# Side-chain changes in a minibinder against a Burkholderiales response regulator

An exposed β-strand flanked by helices poses two chemical problems: its backbone needs hydrogen-bond partners, and the neighbouring nonpolar patches must be covered without stranding the polar groups among them. The target, a two-component response regulator from Burkholderiales, presented such a site. All structures and binding effects described here were computed, not measured.

Target sequence: MSALPVIAIVDDDASVRTAVGRLLRSIDLEVRLYDCGQALLDDIGTAEPDCVVTDIRMPGLSGFELCAALRRRGMDVPVIVMTAYVQEGFAQRASEAQATCFIQKPFADTQLIACIEHALGDGAARR

Starting binder sequence: NRRGYRDEFEITINKKLLKTERKIRRAVRRLKRFAFRYYGLDDDDEVEVDVEIGKDFVTFTVYVN

Predicted starting complex, target first:
């Protein structure tokens, strides 16, 4: 049996972290929870996750800044961004930050899972 | 439902990851496979996927019949 794919969830809202974590574990994904982008960056040297799901607006690093920091470290891990606020120009900003998918809160479970499965399949095809 | 679809959802993927028509068709096939698996569909069921190619993102709308 191979190790389960690991999804890092970055969100300063504990309710969101818990709910998303529970959902993803229910479909046989391993989950690591982080309350800010820096916490993920501090932990990532141990083992790179297979996908990152991050909120955009967080104290400290924004989700866009987190994505940029991962890229500066030479990591091409897929990043899914979540936001409660879809403002004019958001899609362009997400694309420029090299986010893989974006999802507006509140979202259907299928939207998140479909984005993750796309990201995991594309990541596997990388090599 | 009264419009004929059991469910519908949409995902939005960075166009830089889908630069070729072949990659877009692959994404459609994978979304259909995902939908069949997630909803427990069989050979008699249908999944339709509409593709909208935008400036920065490609949006896939998945319809489950």
């Amino acid at each position: 049996m191979s190790a389960l794919p690991v999804i890092a969830i970055v969100d300063d809202d504990a309710s969101v972290r818990t709910a998303v974590g529970r959902l993803l574990r229910s479909i046989d994904l391993e989950v690591r929870l982080y309350d800010c982008g820096q916490a993920l960056l501090d932990d990532i040297g141990t083992a790179e996750p297979d996908c990152v799901v991050t909120d955009i607006r967080m104290p400290g690093l924004s989700g866009f800044e987190l994505c940029a920091a991962l890229r500066r470290r030479g990591m091409d891990v897929p990043v899914i961004v979540m936001t409660a606020y879809v403002q004019e120009g958001f899609a362009q900003r997400a694309s420029e930050a090299q986010a893989t998918c974006f999802i507006q809160k509140p979202f259907a479970d299928t939207q998140l899972i479909a984005c993750i499965e796309h990201a995991l399949g594309d990541g596997a095809a990388r090599r | 439902n009264r419009r004929g679809y059991r469910d519908e959802f949409e995902i939005t993927i960075n166009k830089k990851l889908l630069k070729t028509e072949r990659k877009i068709r692959r994404a459609v096939r994978r979304l259909k496979r995902f939908a069949f698996r997630y909803y427990g569909l069989d050979d008699d069921d249908e999944v339709e996927v509409d593709v909208e190619i935008g400036k920065d993102f490609v949006t896939f709308t998945v319809y489950v019949n």

In the starting model, the binder's first strand paired with target Thr100 and Phe102. Its helix lay against the target helix spanning Asp109 to His118, while binder Asp56 and Phe57 met the helix bearing Ala91 and Ser95. All mutations were made in the 65-residue binder, each trial starting from the current lead; residues with higher numbers belong to the target.

## Trial 1: Phe9His and Asp56Trp

Phe9His with Asp56Trp had a neutral predicted effect. On the first strand, His9 kept target Thr110 but lost Ala114, while Trp56 in the loop added Ala91 to the contacts with Gln92 and Ser95. A loss and a gain may have cancelled, and neither mutation was kept.

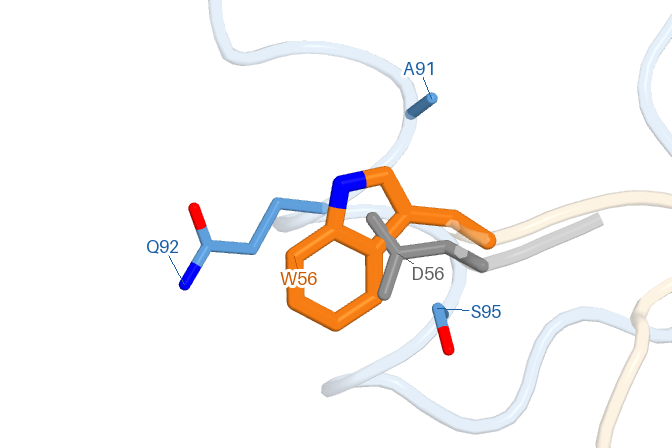
Asp56Trp beside target Ala91, Gln92 and Ser95, with the old side chain gray, the new one orange and target residues blue. Only one of the repeated predictions is pictured each time, with dashes for its possible hydrogen bonds; the text goes by what most predictions agree on, which may be fewer bonds.

## Trial 2: Glu10Leu and Tyr38Ala

Glu10Leu with Tyr38Ala made the design less likely to bind, by the model. Position 10 retained its backbone hydrogen bond to target Gln111. On the binder helix, Tyr38 had covered target Thr110 and Ile113, whereas alanine only grazed Thr110. Losing the ring was the likelier cause, even though binder Tyr39 gained contact with Thr110.

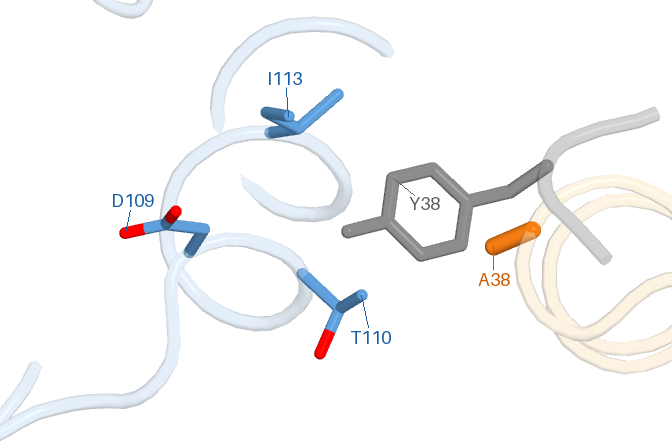
Tyr38Ala near target Asp109, Thr110 and Ile113.

## Trial 3: Arg30Ala

Arg30Ala left predicted binding essentially unchanged and was not adopted. The helical arginine had rested against target Gly121, and alanine made no lasting contact, suggesting that this interaction contributed little.

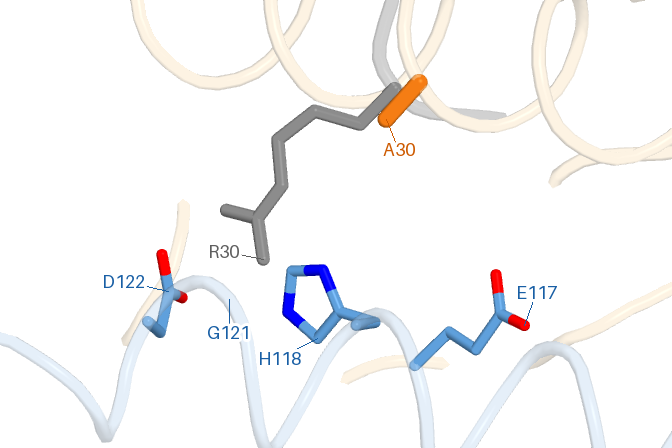
Arg30Ala with target Glu117, His118, Gly121 and Asp122.

## Trial 4: Glu10Leu and Asn14Asp

The predicted effect of Glu10Leu with Asn14Asp was strongly negative, and the binder could not be placed reliably. Asn14 had hydrogen-bonded to target Ser95 and the Ala99 backbone, besides pairing with Thr100. Aspartate replaces the amide's donor group with a negative charge, a poor match for backbone carbonyls. Because Glu10Leu had preserved the binding geometry in trial 2, Asn14Asp was the stronger suspect.

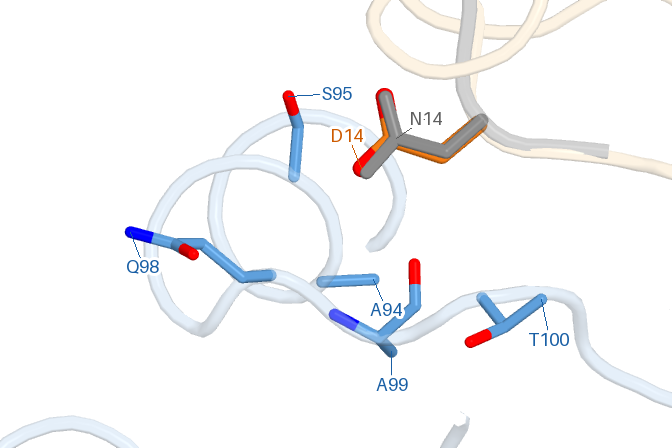
Asn14Asp among target Ser95, Gln98, Ala99 and Thr100.

## Trial 5: Asp56Phe

Asp56Phe had a positive predicted effect and gave the new current lead. Like tryptophan earlier, phenylalanine reached target Ala91 while retaining Gln92 and Ser95. A ring probably suited this partly nonpolar helix face better than a carboxylate, which is costly to remove from water.

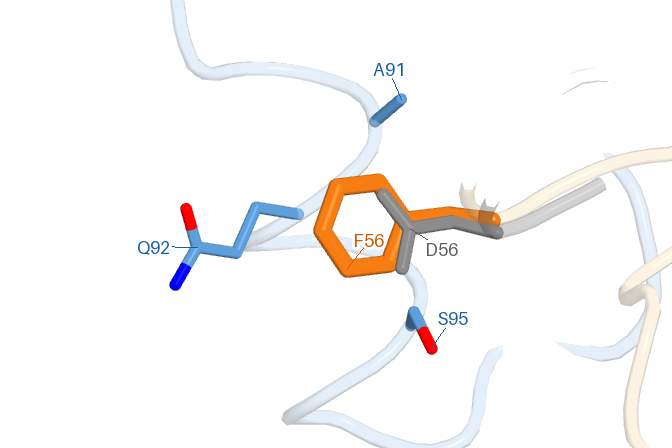
Asp56Phe against target Ala91, Gln92 and Ser95.

## Trial 6: Ile13Leu and Phe34Lys

With Ile13Leu and Phe34Lys, the design was far less likely to bind, by the model, and its placement became uncertain. Ile13 had touched target His118, and Phe34 had reached from the binder helix across Ile113, Ala114 and Glu117. Lysine may have brought charge onto a largely nonpolar patch, and leucine favors strands less than isoleucine does, but their effects were not separated.

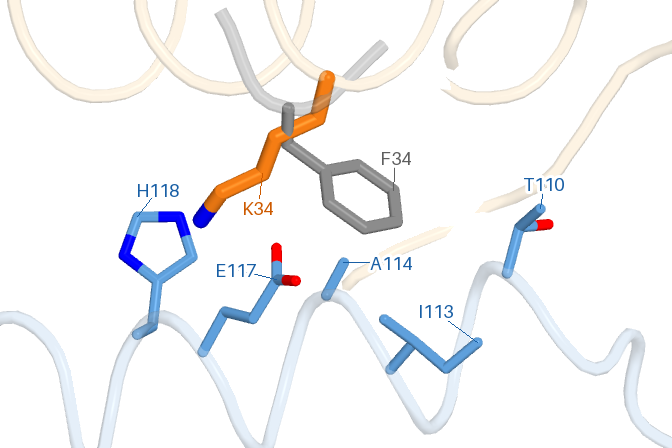
Phe34Lys facing target Ile113, Ala114 and Glu117.

## Trial 7: Thr12Asn

Thr12Asn made binding more likely, by the model, and joined Asp56Phe in the current lead. Both threonine and asparagine paired backbone to backbone with target Phe102 and leaned on it, so the local contacts did not explain the gain. Elsewhere, binder Ile11 gained target Gln111 and binder Phe57 gained Cys101, perhaps reflecting a subtle reseating of the strand.

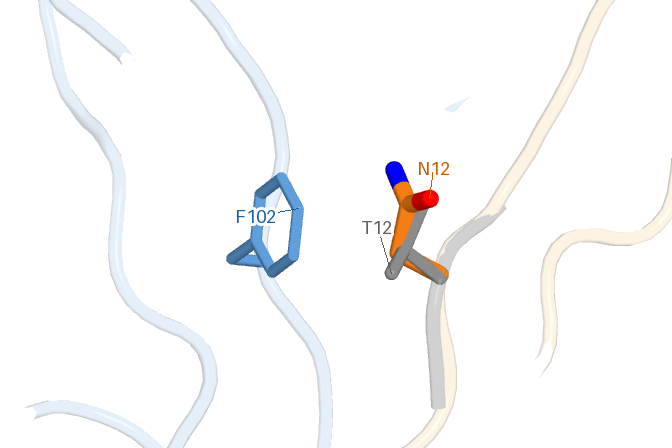
Thr12Asn alongside target Phe102.

## Trial 8: Glu10Ser and Ile13Thr

For Glu10Ser with Ile13Thr, the predicted effect was negative. Ser10 kept the backbone bond to target Gln111, and Thr13 stayed against His118 while adding a hydrogen bond to it. That bond may not have repaid the loss of nonpolar bulk, although serine could also have weakened the strand.

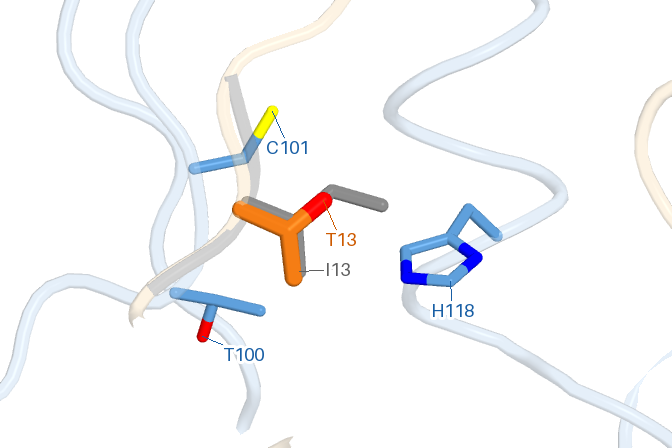
Ile13Thr near target Thr100, Cys101 and His118.

## Trial 9: Ile13Gln and Phe57Ile

Ile13Gln with Phe57Ile had a large negative predicted effect, leaving no dependable model of the complex. From the third strand, Phe57 had contacted target Ala91, Ala94, Ser95, Cys101 and Phe102. Isoleucine probably could not fill the same space, while glutamine put a flexible polar group where Ile13 had met His118. Either could have been responsible.

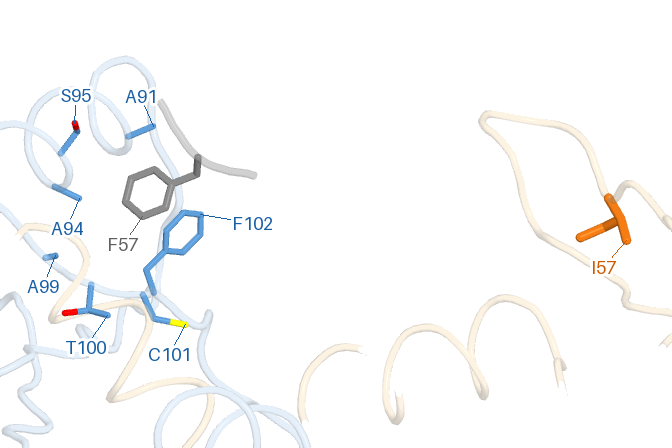
Phe57Ile, overlaid on the earlier design's pose, among target Ala91, Ala94, Ser95, Cys101 and Phe102.

## Trial 10: Asp50Glu

Asp50Glu was predicted to be neutral and was not retained. Neither acid at this second-strand position engaged the target consistently, and the charge was conserved.

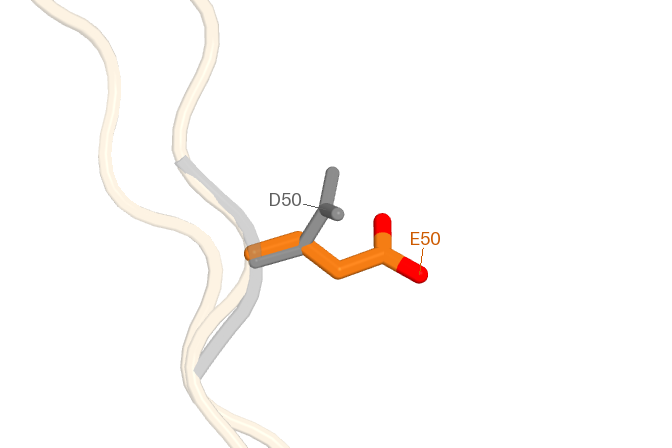
Asp50Glu, with no target residue near enough to be drawn.

## Trial 11: Phe9Leu and Ile13Ser

Binding became much less likely, by the model, with Phe9Leu and Ile13Ser, and no well-defined complex emerged. Phe9 had lain on target Thr110 and Ile13 on His118. Shrinking both may have removed support at two points along the pairing strand.

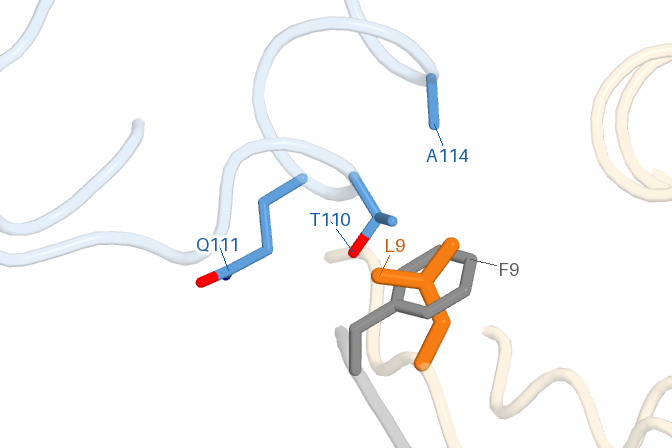
Phe9Leu beside target Thr110, Gln111 and Ala114.

## Trial 12: Phe9Gly

Phe9Gly alone had a negative predicted effect. Glycine gave up target Thr110 and merely brushed Gln111; binder Ile11 also lost Cys115, and Phe57 lost Cys101. Removing the side chain and freeing the backbone plausibly loosened the interface beyond position 9.

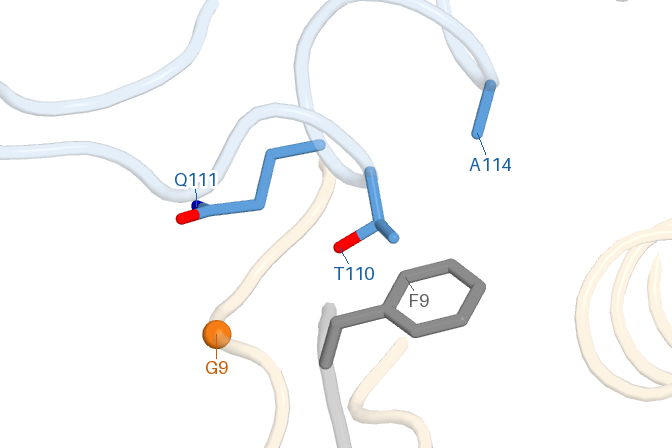
Phe9Gly with target Thr110, Gln111 and Ala114.

## Trial 13: Val58Ile

Val58Ile made no appreciable difference to predicted binding, and the current lead stood. Although next to Phe57 on the third strand, neither residue held a target contact, consistent with adjacent strand side chains pointing in opposite directions.

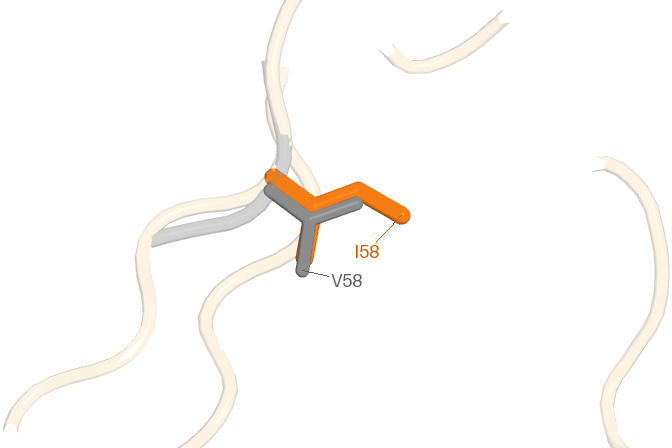
Val58Ile, with no target residue within drawing range.

## Trial 14: Phe56Tyr

After Phe56Tyr, the design was about as likely to bind as before, by the model, so Phe56 stayed. Tyrosine covered the same target residues, Ala91, Gln92 and Ser95, and added a hydrogen bond to Gln92. The ring apparently supplied the benefit, with the new bond perhaps only replacing one to water.

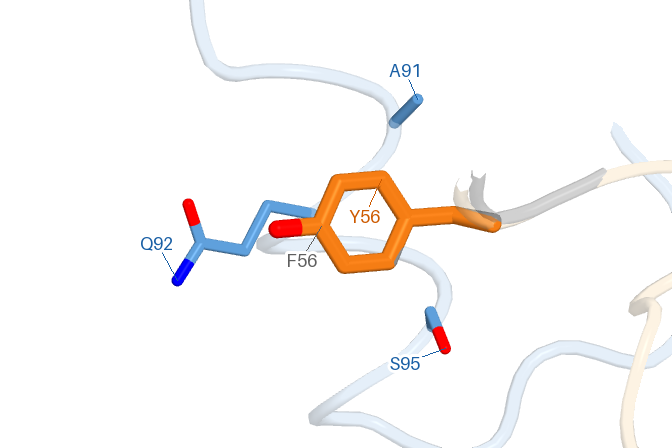
Phe56Tyr against target Ala91, Gln92 and Ser95.

## Trial 15: Leu17Lys

The predicted effect of Leu17Lys was negligible, and leucine was kept. This loop residue had rested on target Thr100, whereas lysine only skimmed Asp76, Thr100 and Asp122. The leucine contact seemed dispensable, and the nearby acids yielded no salt bridge.

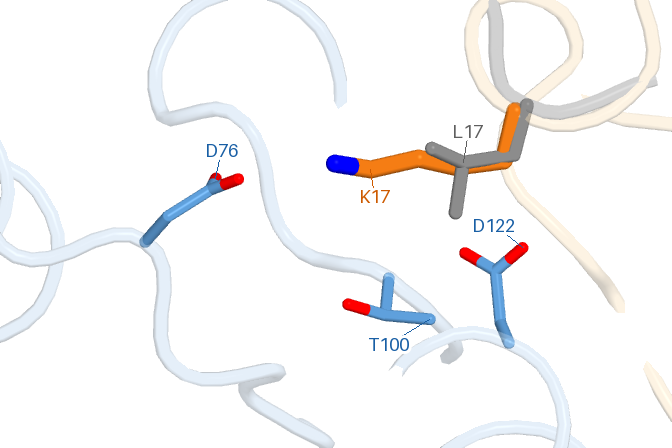
Leu17Lys near target Asp76, Thr100 and Asp122.

## Trial 16: Ala27Glu and Lys55Glu

Ala27Glu with Lys55Glu had a positive predicted effect, and both entered the current lead. On the binder helix, Ala27 had scarcely reached target His118; glutamate lay against it and formed a hydrogen bond. Loop position 55 had no persistent contact before or after. The His118 bond offered the visible explanation, but a contribution from Lys55Glu through overall charge could not be excluded.

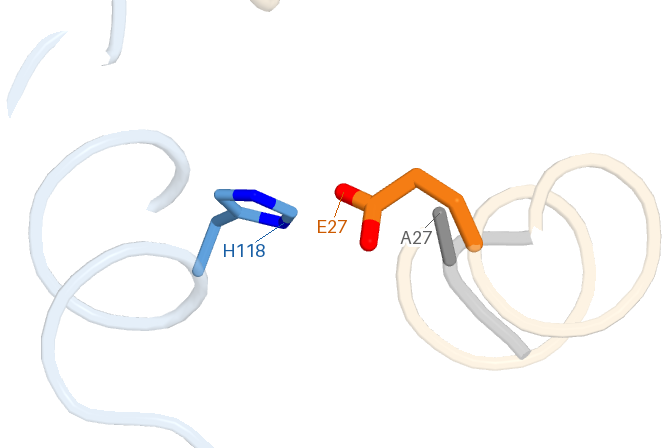
Ala27Glu beside target His118.

## Trial 17: Leu31Arg

Leu31Arg made the design far less likely to bind, by the model, and was discarded. Leucine had made only marginal contact with target Ala114, while arginine formed a salt bridge with Glu117. The contacts alone did not explain the loss; the leucine may have supported packing between the binder's helix and sheet that a charged residue disturbed.

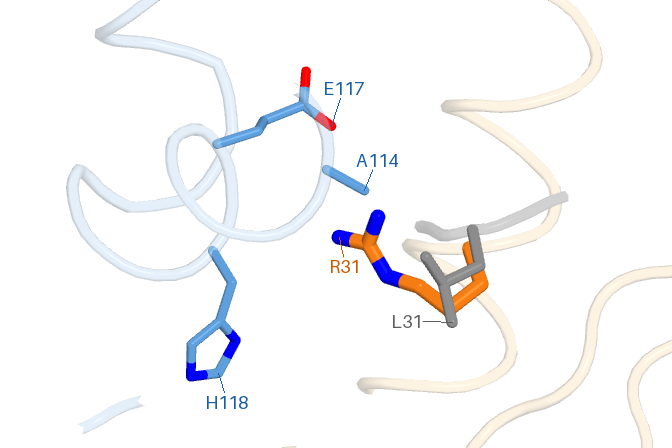
Leu31Arg facing target Ala114, Glu117 and His118.

## The design carrying Thr12Asn, Ala27Glu, Lys55Glu and Asp56Phe

The best design overall combined these four mutations and was far more likely to bind than the starting design, by the model.

Final binder sequence: NRRGYRDEFEININKKLLKTERKIRREVRRLKRFAFRYYGLDDDDEVEVDVEIGEFFVTFTVYVN

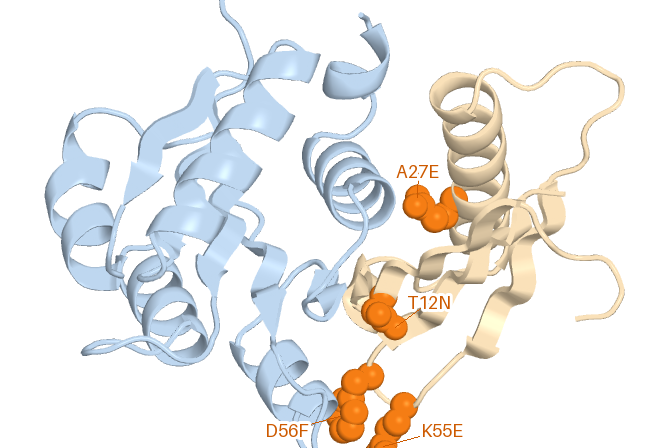
The whole final complex, with the target pale blue, the binder pale orange and side chains that differ from the start as orange spheres.

The predictions favored a binder strand paired with target Phe102 and Thr100 through positions 12 and 14, with asparagine at both, supported by the nonpolar Phe9, Ile11 and Ile13. They favored aromatic rings against the two target helices: Phe34 and Tyr38 on one side, and Phe57 with phenylalanine or tyrosine at 56 on the other. Binder Glu27 and Arg37 supplied polar partners for target His118 and Glu117. Evidence for positions 13, 14, 27, 34, 38 and 57 came from paired mutations, and that for 11 and 37 from contacts alone.

The predictions argued against glycine at 9 and arginine at 31 and, less directly, against polar residues at 13, an acid at 14 and removal of the rings at 34, 38 or 57. A new hydrogen bond or salt bridge did not ensure better predicted binding, particularly when it cost the binder a large nonpolar side chain.